The binder covers a mostly helical surface on a cyanobacterial HAD-superfamily hydrolase (subfamily IA, variant 1), where prolines and aromatic rings lie among charged side chains. The binder is a nanobody, and residues are numbered sequentially along each chain, not by an antibody scheme.

Target sequence: MTPSVIFLDAVGTLFGVRGTVGEIYGRFAAQAGVTVDAQRLNQAFIESFFAAPKAAFPGVVPPDLYKQELLWWKAVAARAFQDVGAFSAFTDFDAFFQILFDHFATPEPWFVYPEVPQVLQEWQQQGIRLGVVSNFDSRLHPVLAALELRDYFETVTSSTEVGAAKPESQVFLAALAKHQIAADGAWHIGDSWQDDYQGAEQAGLRGVWLNRSGKSPPGPTHTEISDLSRLALTPQ

Starting nanobody: QLQLVESGGGLVQAGGSLRLSCTASGSTHTMGWFRQGPGKEREFVAYIVVSYGIIYYADSVKGRFTISRDNAKNTLYLQMNSLKSEDTAVYYCAAQTIRNLDEHVWGKGTRVTVSS

Modelled complex:
């Protein structure tokens, strides 16, 4: 069975963070005169990120979106630095965080998984249309361009721009509407079993769980791959 | 202090075109066009996050209006095609600096009148 459209998650699927977020945050903090252990900071970041509500802002219009995205991430970062006892050491946390926020809009903190460019090209050559569906902010657009991935995708759908996050069906339905296709004609591939696999299945798409790390599946999973090159497609 | 100067408004027949310009006196983080029609609230028309190059349009103008920017001149353009009577409004340029994301700086506005 071959889909008309494949939607892909971004972080963990197309590209990943070079090293850890804690290492990056720590390096920038050091430039601002604040010293923290990168490993402790990374753990605090993970805890802060997963304690936060998902980045989706129902009812927020484009002129207000950037501010909401910045404030959301600033709160995540501030909590991480507070939890390691370093927040009060900043002379101007807002200025520090703006630099860090802009850094993640560049290619520098990211790497593209090795199989991705070739696999995307092969799927396009088979006539498969491609889109991105990600729990990400509007920086997703410049990041995809800077990583030379943007041109593979007909559409890019981010949770903050839609006002809904995976696993909610609304974000998948928004992506389907852009392609003018029914859910049963589309697959969604991502590394989160709950957000990507289960979310896609609940929205009527075929879910594909991308298990790069070899974790045990949290529940029944009809399609699991270790990298994108392992996805079996029948030629059309 | 950031200042915005619009130009390009005028009277045009329905189906016609106009191009608005807005020049900023300094660096901007965001820029956009808003409009206020008679008896209506000011509404978003087209918006750009300058640092990222991301462009947004209101649904009512998609496919008819195009925003673009000359970075060297700090100038934002709005190309308005296929104008309709409901596009009649005062068009305002707005911008934010990185130092103040709580409020927009506004231009004086330029009037666009679309006659049938």
């Amino acid at each position: 069975m071959t889909p008309s459209v494949i939607f892909l998650d971004a972080v963990g699927t197309l590209f990943g963070v070079r090293g850890t977020v804690g290492e990056i945050y720590g390096r920038f903090a050091a430039q601002a005169g604040v010293t923290v252990d990168a490993q402790r900071l990374n753990q605090a970041f993970i805890e802060s990120f997963f304690a936060a509500p998902k980045a989706a802002f129902p009812g927020v219009v484009p002129p207000d979106l950037y501010k909401q995205e910045l404030l959301w991430w600033k709160a995540v970062a501030a909590r991480a630095f507070q939890d390691v006892g370093a927040f009060s050491a900043f002379t101007d946390f807002d200025a520090f965080f703006q630099i860090l926020f802009d850094h993640f809009a560049t290619p520098e903190p990211w790497f593209v998984y090795p199989e991705v460019p070739q696999v995307l090209q092969e799927w396009q050559q088979q006539g498969i249309r491609l889109g991105v569906v990600s729990n990400f902010d509007s920086r997703l657009h410049p990041v995809l361009a800077a990583l030379e991935l943007r041109d593979y995708f007909e559409t890019v759908t981010s949770s903050t721009e839609v006002g809904a996050a995976k696993p909610e069906s609304q974000v998948f339905l928004a992506a389907l509407a852009k392609h003018q296709i029914a859910a049963d004609g589309a697959w969604h591939i991502g590394d989160s079993w709950q957000d990507d696999y289960q979310g896609a299945e609940q929205a009527g798409l075929r879910g594909v769980w991308l298990n790069r790390s070899g974790k045990s599946p949290p529940g029944p999973t009809h399609t699991e791959i270790s990298d994108l090159s392992r996805l079996a497609l029948t030629p059309q | 202090q950031l200042q915005l100067v619009e130009s390009g408004g005028g009277l045009v027949q329905a189906g016609g075109s106009l191009r608005l310009s807005c020049t900023a006196s300094g660096s901007t983080h965001t820029m956009g066009w808003f409009r206020q029609g008679p008896g209506k609230e000011r509404e978003f028309v087209a918006y750009i996050v300058v640092s990222y190059g991301i462009i947004y349009y209101a649904d009512s103008v998609k496919g008819r209006f195009t925003i673009s920017r000359d970075n060297a001149k700090n100038t934002l353009y709005l190309q308005m095609n296929s104008l309709k009577s409901e596009d009649t409004a005062v068009y305002y340029c707005a911008a934010q600096t990185i130092r103040n994301l709580d409020e927009h700086v506004w231009g004086k506005g330029t009037r666009v009148t679309v006659s049938s």

All structures and outcomes here come from prediction, and none from measurement.

In the starting model, the binder's Phe34, Phe44 and Tyr47 gather around target Pro63, while its His29, Tyr52 and Leu101 touch target Tyr66. Each design makes one mutation in the reference, the best sequence so far, and is compared with it.

The variant with arginine in place of Gln96 is predicted to bind more strongly than the starting nanobody. The glutamine has no steady partner, whereas the arginine forms a salt bridge with target Asp64 and a hydrogen bond to the backbone of target Pro63. Greater reach and a positive charge appear to put an idle position to work. This design becomes the reference.

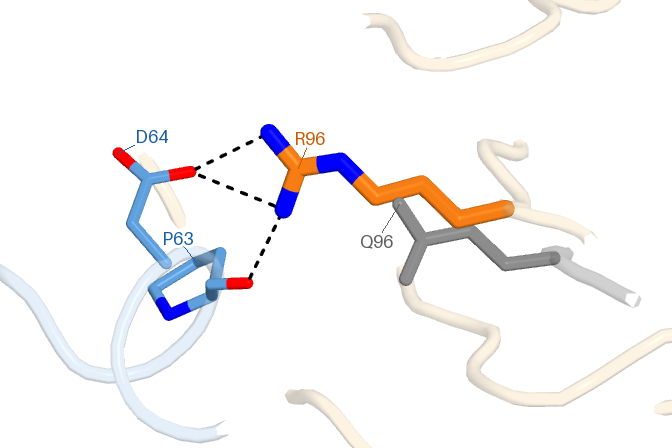
Arginine (orange) in place of Gln96 (gray), with target Pro63 and Asp64 in blue. The close-ups each come from a single predicted structure, whose polar contacts are dashed; the text follows the consensus of the predictions, so the two can differ.

For asparagine in place of Tyr56, the prediction is that binding holds. The tyrosine lies against target Pro62 and Glu161, hydrogen-bonding to the latter. The asparagine keeps Pro62 but bonds to target Tyr66 instead. The binder also shifts: its His29 leaves Tyr66 for target Leu70, Gln98 and Phe101, and its Phe34 loses target Pro63. Gains and losses may cancel, and the reference keeps Tyr56.

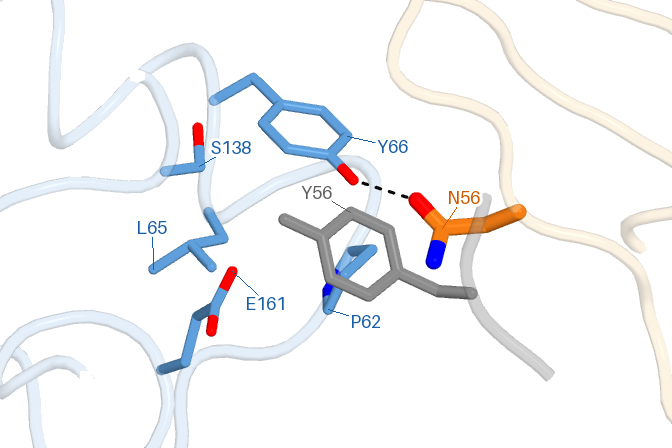
Asparagine in place of Tyr56, with target Pro62, Tyr66 and Glu161.

Next comes arginine in place of Tyr52, and the predicted effect is much weaker binding. The tyrosine sits among target Tyr66, Ala105, Arg139 and Pro142 and hydrogen-bonds to target Asp102. The mutant cannot be placed reliably on the target, so its contacts are unknown. Losing the ring and bringing a positive charge near Arg139 are both plausible costs. Tyr52 stays.

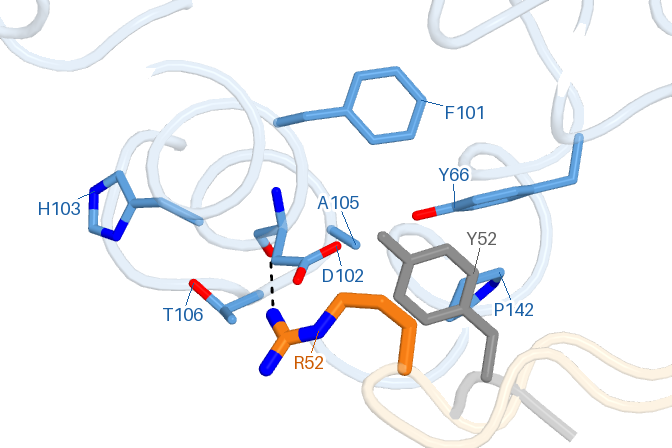
Arginine in place of Tyr52, with target Tyr66, Asp102, Ala105 and Pro142.

The design with aspartate in place of Arg96 is expected to bind far less strongly. It gives up the side chain that engages target Asp64 and the Pro63 backbone, and no dependable model of the complex emerges. A short carboxylate cannot donate the backbone hydrogen bond and would likely repel Asp64. The reference retains Arg96.

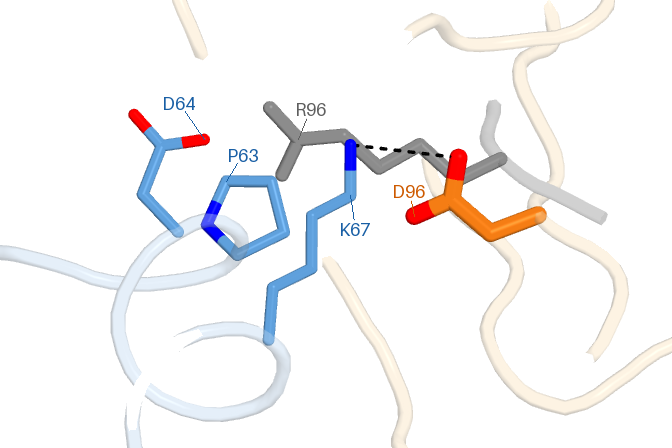
Aspartate in place of Arg96, with target Pro63, Asp64 and Lys67.

With valine in place of Ile54, predicted binding improves. The isoleucine rests on target Ser138 and Pro142, while the valine, one carbon smaller, meets target His141. Elsewhere, binder Thr30 gains contact with target Tyr66, and binder Tyr52 loses its hydrogen bond to target Asp102. The smaller side chain may let the loop settle more comfortably, though these exchanges do not clearly explain the gain. Val54 is carried forward.

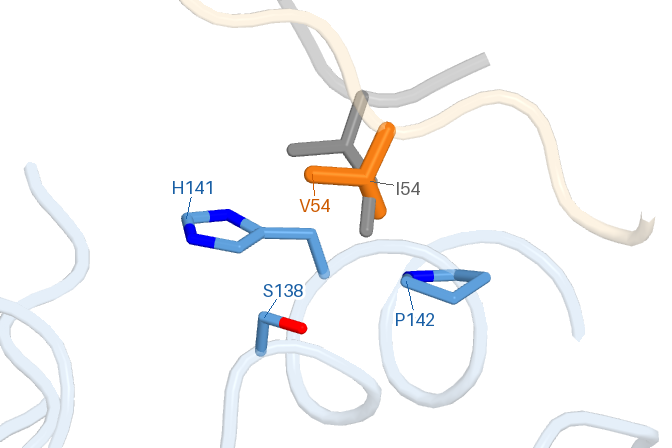
Valine in place of Ile54, with target Ser138, His141 and Pro142.

Consider asparagine in place of Tyr47: the prediction is a large loss of binding. The tyrosine ring lies against target Pro63, but the asparagine only grazes target Pro62, and the binder shifts position. Aromatic faces pair well with proline rings, and a small polar amide is probably a poor substitute. The mutation is dropped.

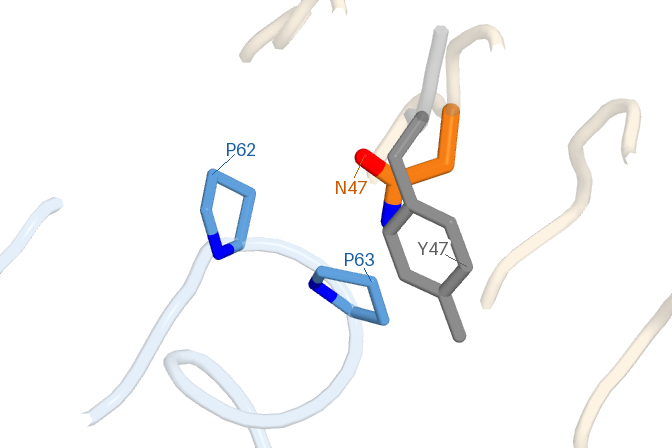
Asparagine in place of Tyr47, with target Pro62 and Pro63.

A variant with glutamate in place of Tyr52 is expected to bind much more weakly. The ring that fits among target Tyr66, Ala105, Arg139 and Pro142 is gone, and the mutant's position on the target is uncertain. Glutamate could in principle pair with Arg139, yet both signs of charge now fare badly, which points to lost packing as the shared cause. The reference is unchanged.

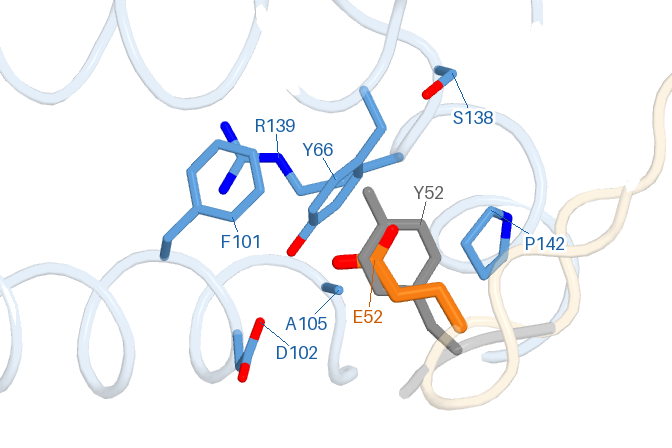
Glutamate in place of Tyr52, with target Tyr66, Ala105, Arg139 and Pro142.

The computed consequence of leucine in place of Tyr47 is that binding worsens sharply. Leucine still touches target Pro63 and adds target Tyr66. Other contacts appear, including a hydrogen bond from binder Ser51 to target Asp102, while binder Tyr56 no longer packs against target Glu161. The contacts alone do not account for so large a loss. Taken with the asparagine result, it suggests that this position needs a flat aromatic face and that hydrophobicity is not enough. Tyr47 remains.

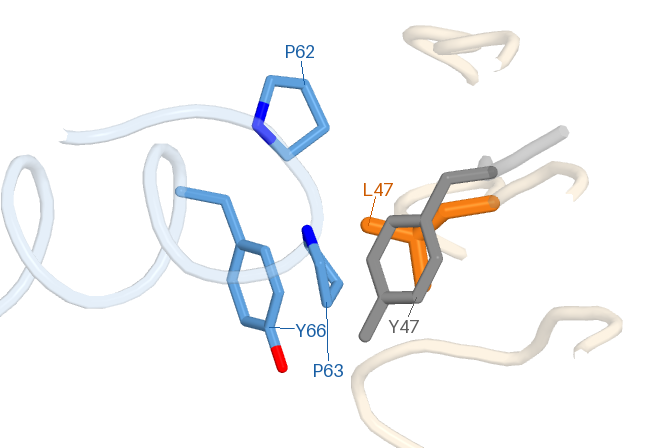
Leucine in place of Tyr47, with target Pro62, Pro63 and Tyr66.

Another design puts lysine in place of Tyr52, which is predicted to reduce binding greatly. The tyrosine's packing against target Tyr66, Ala105, Arg139 and Pro142 again gives way to a complex too uncertain to interpret. A flexible chain with a charged tip seems unable to fill the space that a broad, neutral ring occupies. The reference keeps its tyrosine.

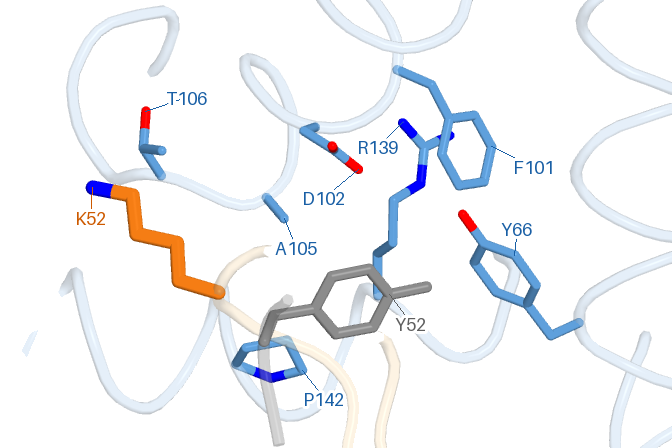
Lysine in place of Tyr52, with target Tyr66, Ala105, Arg139 and Pro142.

The variant with valine in place of His29 is predicted to bind more tightly. The histidine touches target Tyr66 and hydrogen-bonds to both it and target Gln98, and valine keeps only the packing on Tyr66. Elsewhere, binder Tyr47 gains a hydrogen bond to the backbone of target Pro63, binder Ser51 gains one to target Asp102, and binder Tyr52 reaches target Phe101. A compact nonpolar residue may allow a better overall fit that outweighs the bonds lost locally. This design is the new reference.

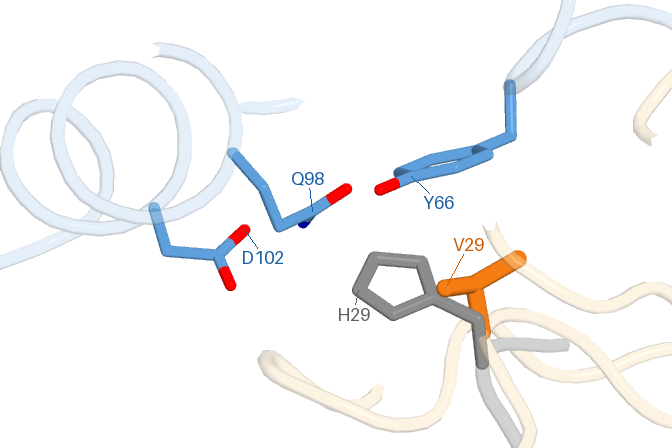
Valine in place of His29, with target Tyr66, Gln98 and Asp102.

With serine in place of Ile98, modelled binding stays about level. The isoleucine leans on target Gln98, which the serine scarcely reaches. That contact with a flexible polar side chain apparently contributes little, and the reference keeps Ile98.

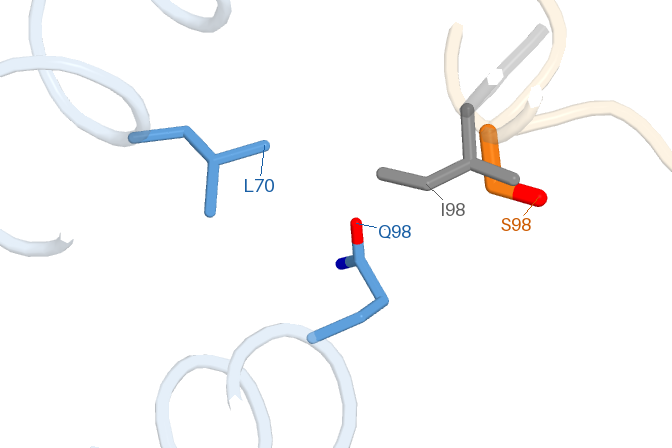
Serine in place of Ile98, with target Leu70 and Gln98.

Take tryptophan in place of Tyr47: the prediction is little change in binding. Tryptophan preserves the packing on target Pro63, although the hydrogen bonds from binder positions 47 and 96 to that proline's backbone both disappear. Set beside asparagine and leucine, this supports the view that the aromatic ring matters more than the hydroxyl. With no clear gain, Tyr47 is retained.

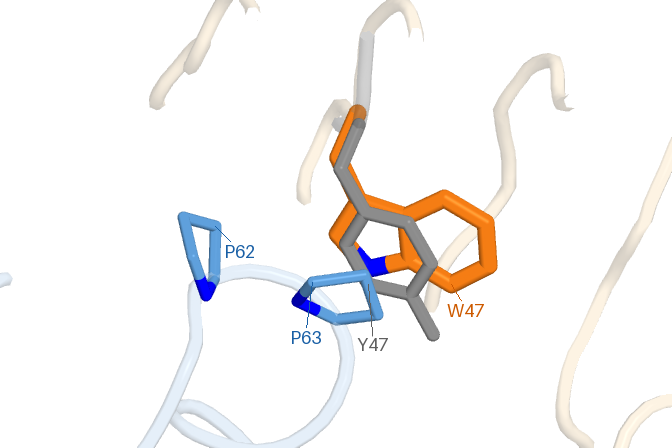
Tryptophan in place of Tyr47, with target Pro62 and Pro63.

The design with isoleucine in place of Tyr56 is expected to bind far more weakly. In the reference, the tyrosine spans target Pro62, Leu65 and Glu161 and hydrogen-bonds to Glu161, whereas isoleucine touches only Pro62. Binder Tyr47 also loses its bond to the target backbone, and new contacts from binder Tyr47, Ser51 and Tyr52 evidently do not compensate. Since asparagine is tolerated here, albeit in an earlier reference, the missing feature may be a hydrogen-bonding group more than a ring. The mutation is not kept.

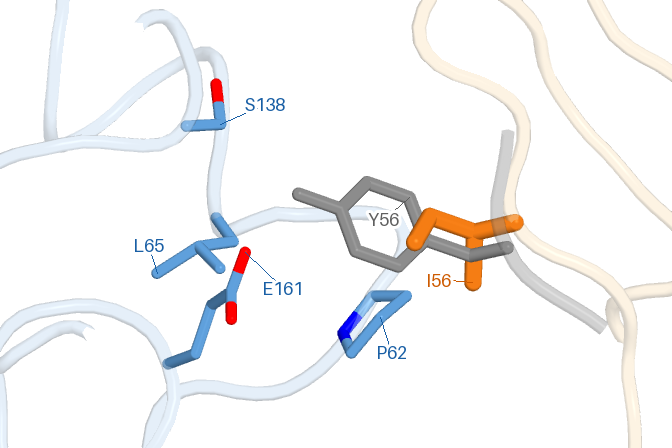
Isoleucine in place of Tyr56, with target Pro62, Leu65 and Glu161.

For lysine in place of Arg99, binding is predicted to hold. The arginine forms a salt bridge with Asp92 in a target loop, while the lysine keeps the charge but finds no lasting partner. This bridge seems dispensable, perhaps because water competes for both groups. Arg99 stays in the reference.

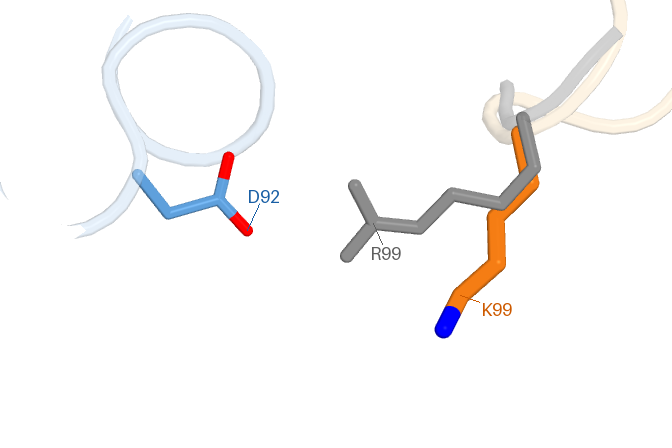
Lysine in place of Arg99, with target Asp92.

The best design of the series carries valine in place of His29, valine in place of Ile54 and arginine in place of Gln96. It is predicted to bind far better than the starting nanobody, and its interface is modelled with confidence.

Final nanobody: QLQLVESGGGLVQAGGSLRLSCTASGSTVTMGWFRQGPGKEREFVAYIVVSYGVIYYADSVKGRFTISRDNAKNTLYLQMNSLKSEDTAVYYCAARTIRNLDEHVWGKGTRVTVSS

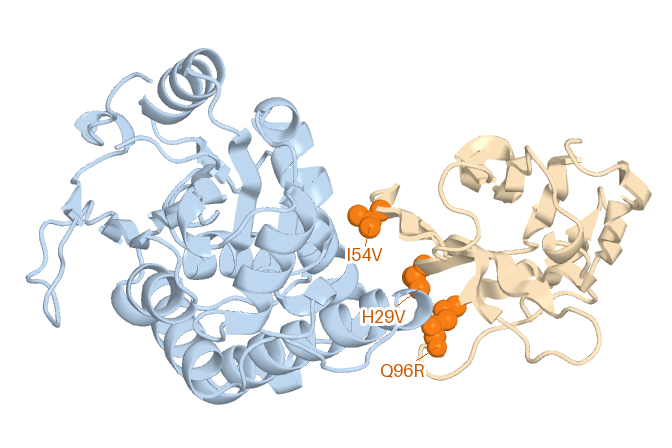
The whole final complex, with the target pale blue, the binder pale orange, and the binder's Val29, Val54 and Arg96 side chains as orange spheres.

Against this target, the predictions favor two aromatic anchors. One is tyrosine or tryptophan at binder position 47, covering target Pro63 alongside binder Phe34 and Phe44. The other is binder Tyr52, set among target Tyr66, Phe101, Ala105, Arg139 and Pro142. They also favor arginine at binder position 96 to meet target Asp64, and a side chain able to hydrogen-bond at binder position 56, where tyrosine reaches target Glu161. Compact valines suit binder positions 29 and 54, while 98 and 99 tolerate serine and lysine respectively. The binder residues that the predictions disfavor are a charged side chain at 52, asparagine or leucine at 47, aspartate at 96 and isoleucine at 56.